# Side-chain choices for a minibinder against UPF0437 protein y4xE

The binding site on UPF0437 protein y4xE posed a problem of mixed chemistry. Its largely helical surface placed aliphatic and aromatic side chains close to charged ones, so a binder had to cover nonpolar patches while leaving the neighbouring polar groups with either water or a hydrogen-bonding partner. Variants of an 83-residue minibinder were compared against this site. Nothing was measured experimentally: all structures and binding effects were computational predictions.

Target sequence: MTDLEELKQRVQKLQSRAATAKTQLHDLAECLPNYWTEIVAVAEKTFDAFAQLDAAKRELAASENSR

Starting binder: SNEEEELVKKLSPEQKIIHRRFIAAINSLVPRIKAKLRSGELSLEGAKNFLTMVAETFGEQLGPKLGKVVADKAIKEIEKVFQ

Co-folded model of the target and the binder:
């Protein structure tokens, strides 16, 4: 079924986006105190990516358990 | 907490700036995390993983103990959704 394959692909995309956001947060943290005004916004972007990934992972787990 | 206050006293002036911004980021996110926990859009495990990741990131600059203390306080706060 393409629905399960599409969900797996979405999780992989969101894993990549979360990894990129984490790297951006880490790079910002290493530049501190420079760019300190960006910390909250970058952390919020990173949260959005992690929350989307969490939801997709849970949806995938639910789909796999519906057998 | 007393442990957080003691650790902060040992920070350089630059590290104190970083700590204040770390706290500001956590405080900005806590209400949003709680809302997603209440709605079910975010799992508690996912919220803890995120807060732990942020704490590890800033712990590289502030020391891992201080990062963990801040994260543990935030985790206890978001867990109140389930009380």
């Amino acid at each position: 079924m393409t629905d399960l394959e599409e969900l797996k692909q979405r999780v992989q995309k969101l894993q990549s986006r979360a990894a990129t956001a984490k790297t951006q947060l880490h790079d910002l943290a290493e530049c501190l105190p420079n760019y300190w005004t960006e910390i909250v916004a970058v952390a919020e972007k990173t949260f959005d990516a992690f929350a989307q990934l969490d939801a997709a992972k849970r949806e995938l787990a639910a789909s796999e358990n519906s057998r | 907490s007393n442990e957080e206050e003691e650790l902060v006293k040992k920070l350089s002036p630059e590290q104190k700036i970083i700590h204040r911004r770390f706290i500001a980021a956590i405080n900005s996110l806590v209400p949003r995390i709680k809302a997603k926990l209440r709605s079910g859009e975010l799992s508690l495990e996912g919220a803890k993983n995120f807060l732990t990741m942020v704490a590890e990131t800033f712990g590289e600059q502030l020391g891992p103990k201080l990062g963990k203390v801040v994260a543990d306080k935030a985790i206890k706060e978001i867990e109140k959704v389930f009380q």

In the starting model, binder helix 2 ran from target L32 and P33, past W36 and V40, to F47 and A51. The following binder loop met target D54 and R58, and binder helix 3 returned across target F50 towards L25 and H26. Each variant was compared with its parent, the best design at that point.

## The interhelical loop and the adjoining half of helix 2

There was reason to expect that L42F made binding to the target neither stronger nor weaker. In the binder loop, L42 rested against target F47, A51 and D54, and phenylalanine reached the same residues. Both side chains are hydrophobic, and the ring apparently fitted without finding an additional partner. The starting design remained the parent.

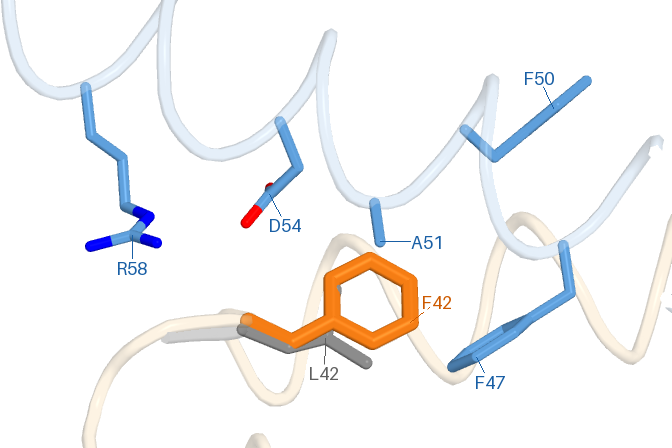
Binder L42F, with the old side chain in gray, the new one in orange, and target F47, F50, A51, D54 and R58 in blue. These views use one predicted model apiece and draw its polar contacts as dashes; the discussion ignores those that don't recur across predictions.

The I33L variant was assessed, and the predicted verdict was detrimental. This residue in binder helix 2 touched target F47 as either isoleucine or leucine. The two isomers branch at different carbons and present different shapes to an aromatic ring, but the unchanged contacts did not explain the decline. The parent kept I33.

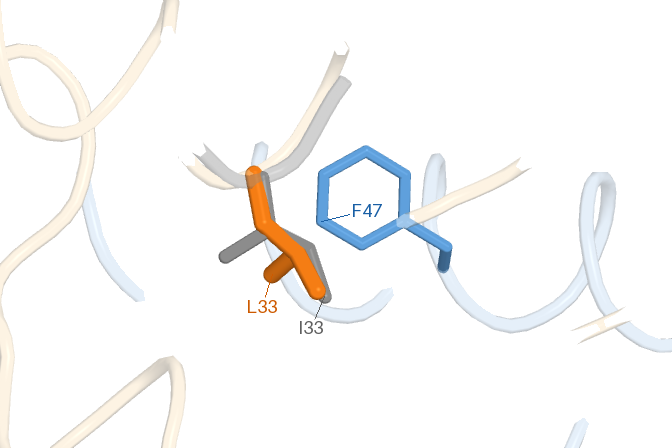
Binder I33L beside target F47.

The binder next received A25V, and the computed outcome was an improvement in binding. In the middle of helix 2, alanine had reached only target V40, whereas valine also met I39 and A43. Its extra methyl groups probably filled space over this nonpolar patch.

Elsewhere, binder I17 gained contact with target P33, while binder R21 reached target L32 and formed a hydrogen bond to the backbone of target W36. Binder R32 lost its salt bridge to target D48, and binder T57 and F58 left target L25. The gains evidently outweighed these losses, and the A25V variant became the parent.

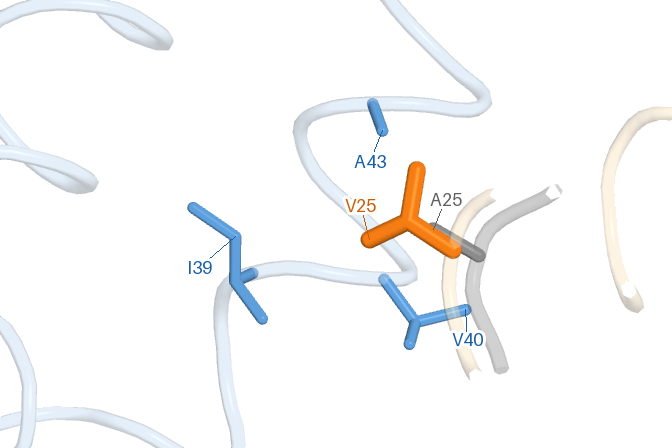
Binder A25V with target I39, V40 and A43.

## The two ends of the interface and the binder's N terminus

I18L was expected to make binding much weaker. Early in binder helix 2, isoleucine had lain against target L32, but leucine met target W36 instead. Binder R21 lost both its contact with target L32 and its hydrogen bond to the W36 backbone, and binder M53 left target L25. New contacts from binder I17, T57 and Q61 to target W36, L25 and E30, respectively, did not compensate. Moving the branch point may have disturbed the fit around target L32, and I18 was retained.

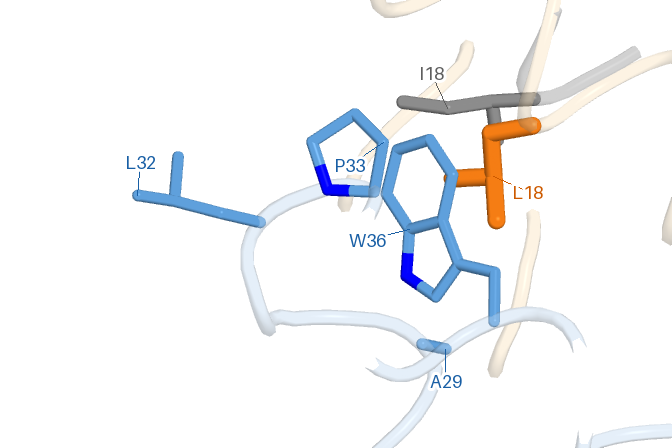
Binder I18L with target A29, L32, P33 and W36.

For the L42W variant, the computed verdict was strongly detrimental. Tryptophan kept leucine's contacts with target F47, A51 and D54, and it added contact with target F50 and a hydrogen bond to D54. However, binder K36 came away from target A51, and binder M53 from target L25. The bulky indole may have made its own contacts at the expense of the surrounding fit. The substitution was dropped.

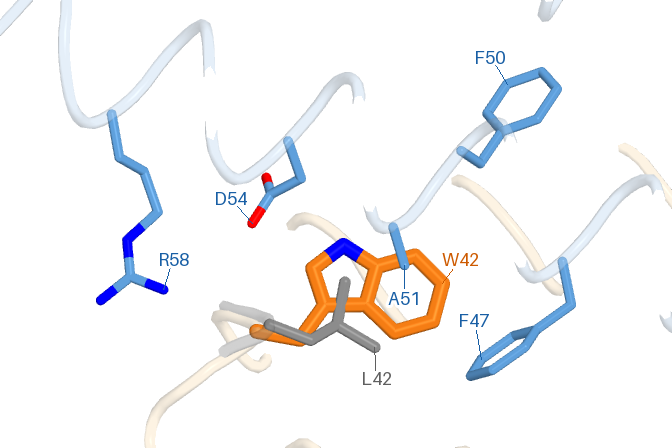
Binder L42W with target F47, F50, A51, D54 and R58.

When N2S was introduced, the predicted outcome for binding was essentially no change. Position 2 lay in the binder's N-terminal loop, where neither asparagine nor serine had a persistent contact with the target. An exchange of small polar residues outside the interface had little obvious means of affecting it, and the parent kept N2.

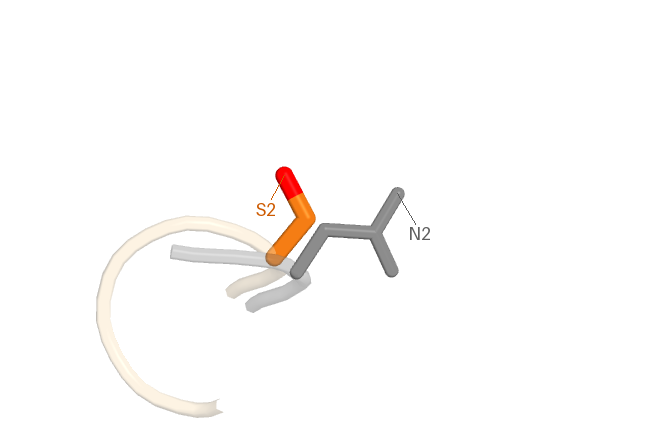
Binder N2S, with no target residue near enough to be drawn.

There was reason to expect weaker binding from S43K. In the binder loop, serine had formed hydrogen bonds to target D54 through both its backbone and its side chain. Lysine lost these and lay against target R58 instead. Binder G40 also lost its backbone hydrogen bond to target R58, while binder L29 and L42 lost contact with target E44 and A51, respectively. A short hydroxyl side chain probably suited the nearby carboxylate better than a long, flexible one, even though lysine offered a complementary charge. S43 stayed.

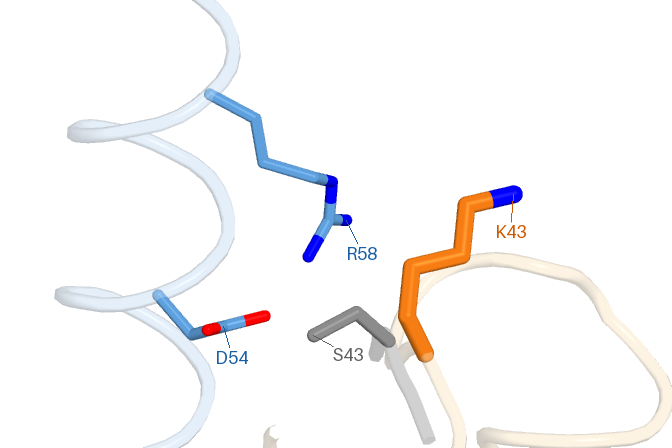
Binder S43K with target D54 and R58.

Evaluation of L42Y returned a prediction that the substitution was inconsequential. Like leucine, tyrosine sat against target F47, A51 and D54, and its hydroxyl added no hydrogen bond to the target. Binder L29 lost contact with target E44, and binder M53 with target L25. The latter loss had also accompanied L42W, so it was unlikely to explain that variant's large decline by itself. The parent kept leucine.

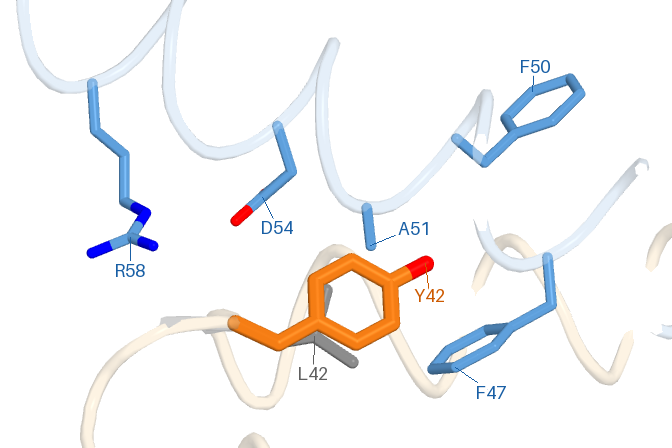
Binder L42Y with target F47, F50, A51, D54 and R58.

The binder loop was altered by G40P, with no appreciable change in modelled binding. The glycine backbone had made a hydrogen bond to target R58, whereas proline had no lasting contact with the target. Proline also restricts the backbone far more than glycine does. The result suggested that this particular hydrogen bond was dispensable, and that the S43K decline more likely arose from its other changes. G40P was not carried forward.

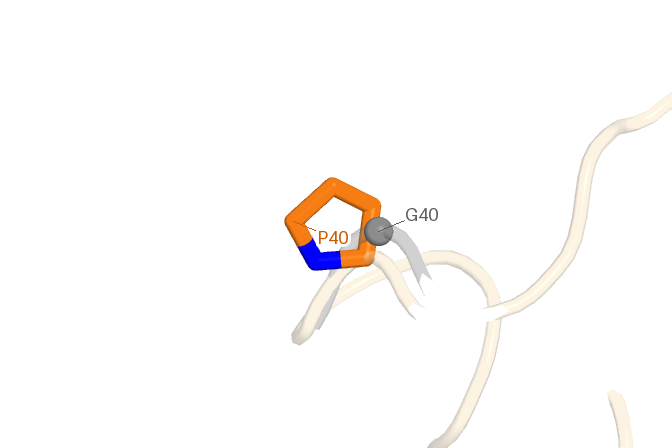
Binder G40P, with no target residue close enough to appear.

## The face of helix 2 and the loop beyond it

The models gave reason to expect much weaker binding with L29W. Leucine in binder helix 2 had fitted against target A43, E44 and F47, and tryptophan kept only A43 and F47. Further along the helix, binder V25 lost target V40, and binder R21 lost target L32 and the hydrogen bond to the W36 backbone. Binder T57 and Q61 gained contacts with target L25 and A29, respectively. The pattern suggested that the large ring kept helix 2 from seating closely. L29 was retained.

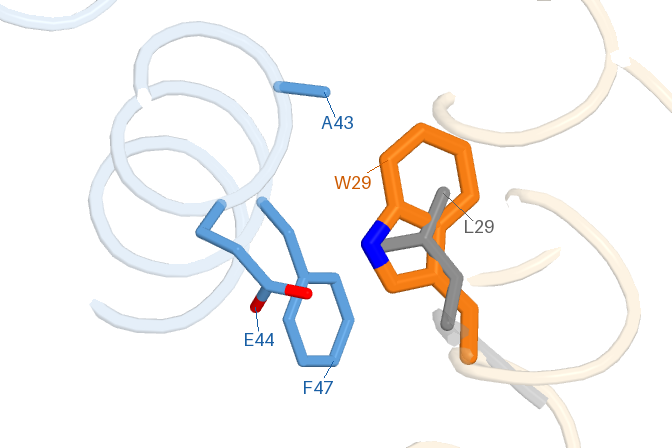
Binder L29W with target A43, E44 and F47.

The predicted verdict on the I18Y variant was detrimental. Tyrosine preserved isoleucine's contact with target L32 and also reached target A29, forming a hydrogen bond to its backbone. At the same time, binder E14 and I17 both left target P33, and binder S28 lost its hydrogen bond to target E44. Accommodating the long aromatic side chain appeared to cost more along helix 2 than it gained locally, and the parent kept I18.

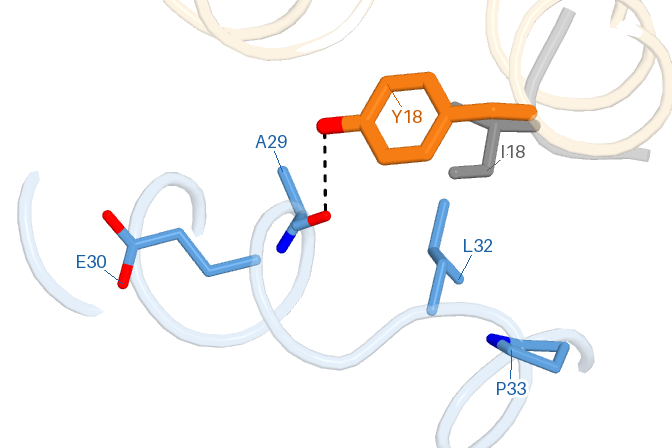
Binder I18Y with target A29, E30, L32 and P33.

With L42I in the binder, the computed outcome was a decline in binding. Isoleucine touched target F47, A51 and D54, just as leucine had. Binder R32 regained its salt bridge with target D48, while binder I17 lost target P33. Branching close to the backbone may have been awkward in this loop, although the contacts offered no clear explanation. The substitution was set aside.

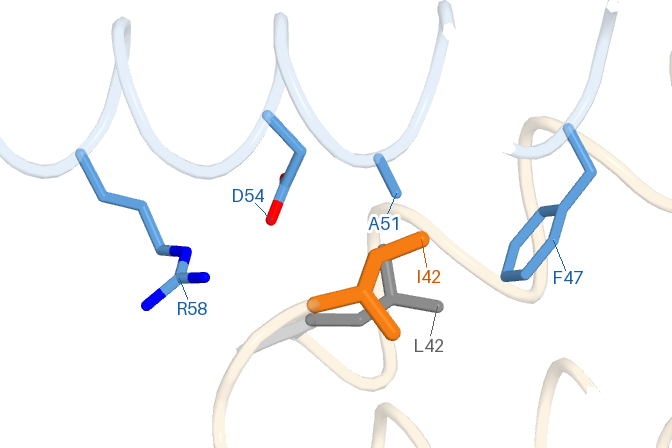
Binder L42I with target F47, A51, D54 and R58.

There was reason to expect that R21L made binding stronger. Arginine in binder helix 2 had lain across target L32 and W36 and donated a hydrogen bond to the W36 backbone. Leucine gave up that bond, kept both packing partners and added target I39, while binder I17 lost contact with target P33. These target side chains form a hydrophobic patch, which leucine could plausibly cover without the cost of partly burying a charge. This variant, carrying both A25V and R21L, became the parent.

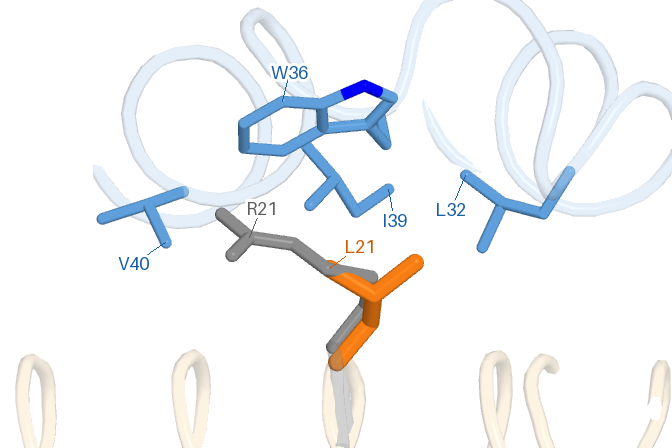
Binder R21L with target L32, W36, I39 and V40.

I33L was assessed again on the new parent, and the computed verdict was inconsequential. Both isomers again touched target F47, and binder K36 lost its contact with target A51. The same substitution had been unfavourable in the starting design, so its effect seemed to depend on the surrounding sequence, though the contacts did not show why. I33 remained in place.

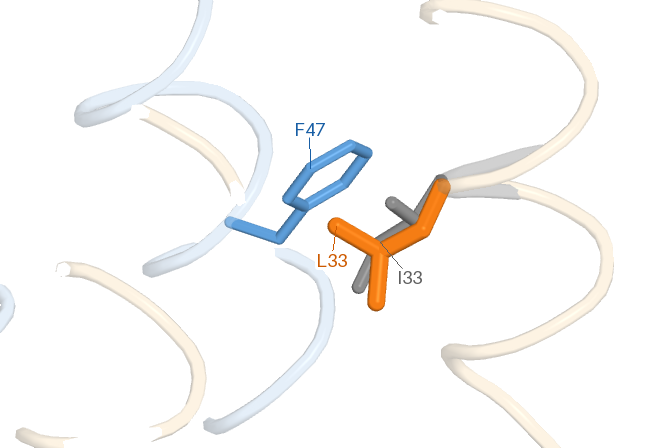
Binder I33L next to target F47.

## The edge at target L32 and P33

The binder was given E14N, and predicted binding stayed about the same. Near the start of helix 2, glutamate and asparagine each rested against target P33, and in the variant binder S43 also touched target R58. A proline side chain offers no charged partner, which may explain why removing the binder's negative charge mattered little here. The parent kept E14.

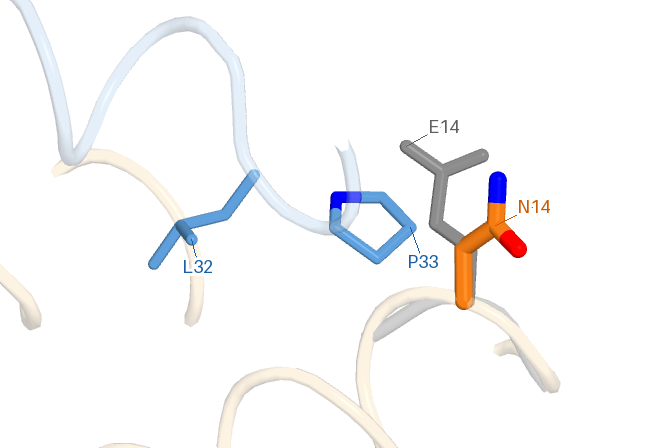
Binder E14N with target L32 and P33.

I18V was expected to leave binding neither stronger nor weaker. Valine maintained isoleucine's contact with target L32, and no contacts changed elsewhere. Both residues branch at the beta carbon, unlike the leucine and tyrosine that had fared worse on the previous parent. A compact, beta-branched shape therefore seemed more important than isoleucine's extra carbon. The substitution was not adopted.

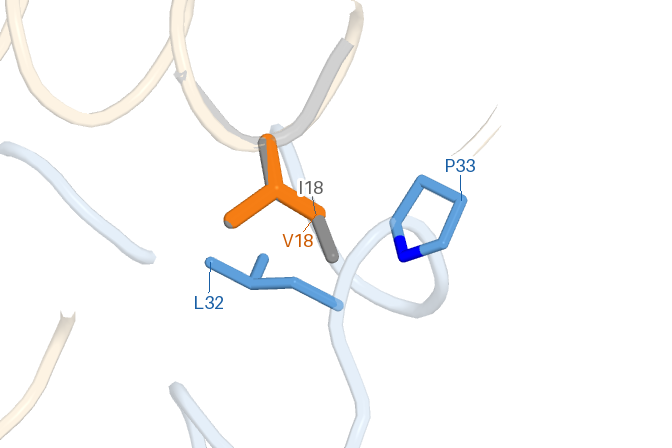
Binder I18V with target L32 and P33.

## The surface around target F47

Assessment of the binder's F50H variant gave a predicted verdict of inconsequential. On binder helix 3, phenylalanine had contacted target T46, F47 and F50, and histidine did the same. Binder L29 lost target A43, and binder M53 lost target F50. Although histidine is smaller and more polar, its flat ring apparently served adequately against this aromatic patch. The parent retained phenylalanine.

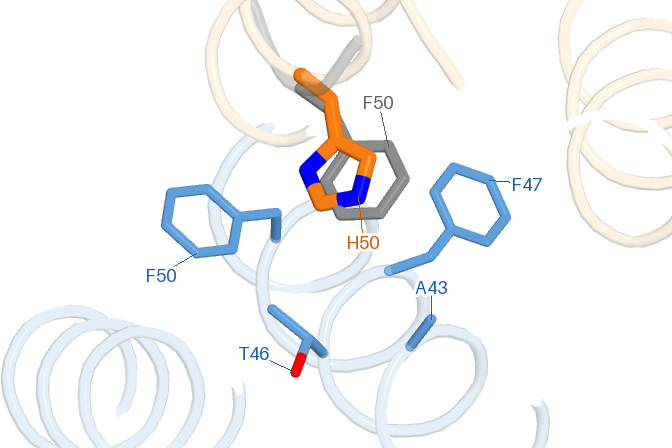
Binder F50H with target A43, T46, F47 and F50.

After L42P was made in the binder loop, the modelled outcome was little or no change in binding. Proline kept leucine's contact with target A51 but no longer reached F47 or D54. Binder L21, L29 and K36 lost contact with target I39, F47 and A51, respectively. Meanwhile, binder E41 settled against target A51 and Q52, and binder R32 formed a salt bridge with target D48. These gains may have offset the losses, and the parent kept L42.

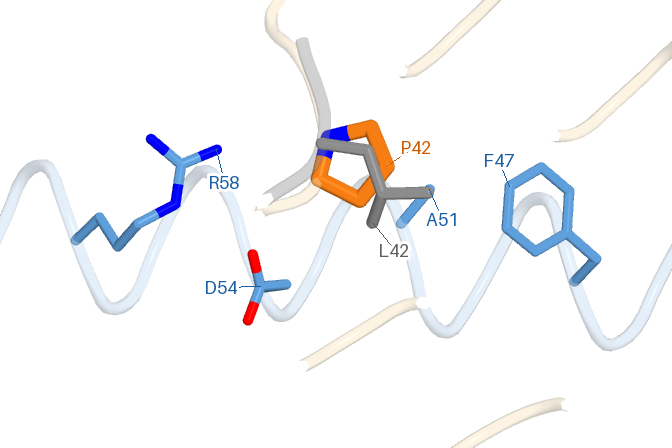
Binder L42P with target F47, A51, D54 and R58.

There was reason to expect that L29S neither strengthened nor weakened binding. Leucine had touched target A43, E44 and F47, whereas serine made no consistent target contact. Binder R32 gained a salt bridge with target D48, which may have compensated in part. Considered alongside L29W, the result suggested that this helix 2 position tolerated lost packing more readily than added bulk. L29S was not carried forward.

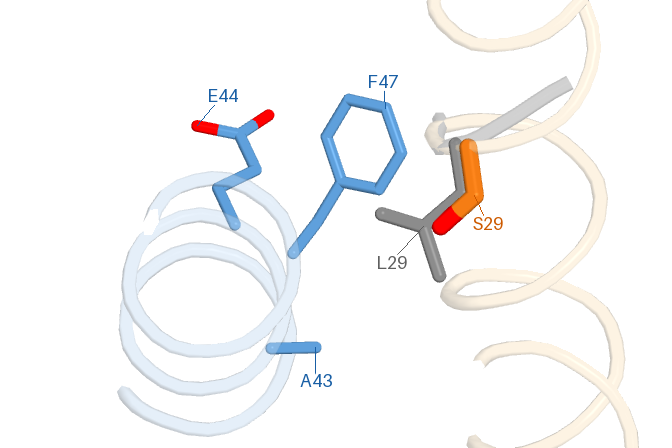
Binder L29S with target A43, E44 and F47.

## The interface as a whole

The best design in the series carried R21L and A25V, and its predicted binding was far better than that of the starting design. Its interface was modelled with confidence.

Final binder: SNEEEELVKKLSPEQKIIHRLFIAVINSLVPRIKAKLRSGELSLEGAKNFLTMVAETFGEQLGPKLGKVVADKAIKEIEKVFQ

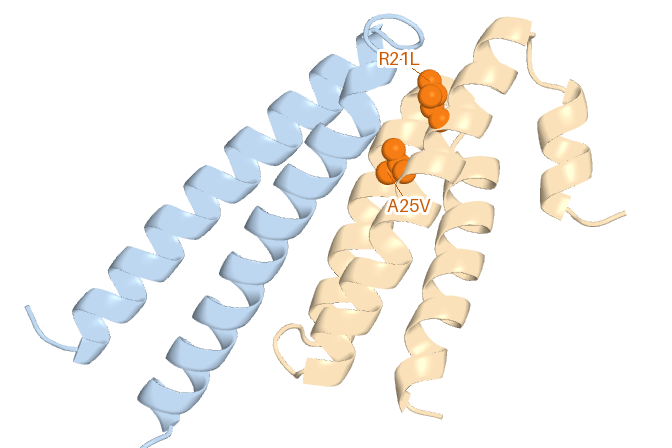
The whole final complex, with the target in pale blue, the binder in pale orange, and the side chains changed by R21L and A25V as orange spheres.

The predictions favoured a binder that presented moderately sized aliphatic side chains along helix 2. Leucine at binder position 21 covered target L32, W36 and I39, and valine at binder position 25 covered target I39, V40 and A43. Binder position 18 did best with beta-branched isoleucine or valine against target L32. At the other end, the models preferred serine to lysine at binder position 43, where it could form hydrogen bonds with target D54.

Around target F47, the predictions allowed more latitude. Binder position 29 accepted leucine or serine, position 50 accepted phenylalanine or histidine, and position 42 accepted leucine, phenylalanine, tyrosine or proline, each in the parent where it was tried. Isoleucine was the safer choice at binder position 33. The binder residues to avoid were tryptophan at 29 or 42 and leucine at 18 above all, followed by tyrosine at 18, isoleucine at 42 and lysine at 43. Overall, the predictions favoured close nonpolar coverage of the target from L32 to A43, a small hydrogen-bonding partner for target D54, and side chains that fitted without crowding their neighbours.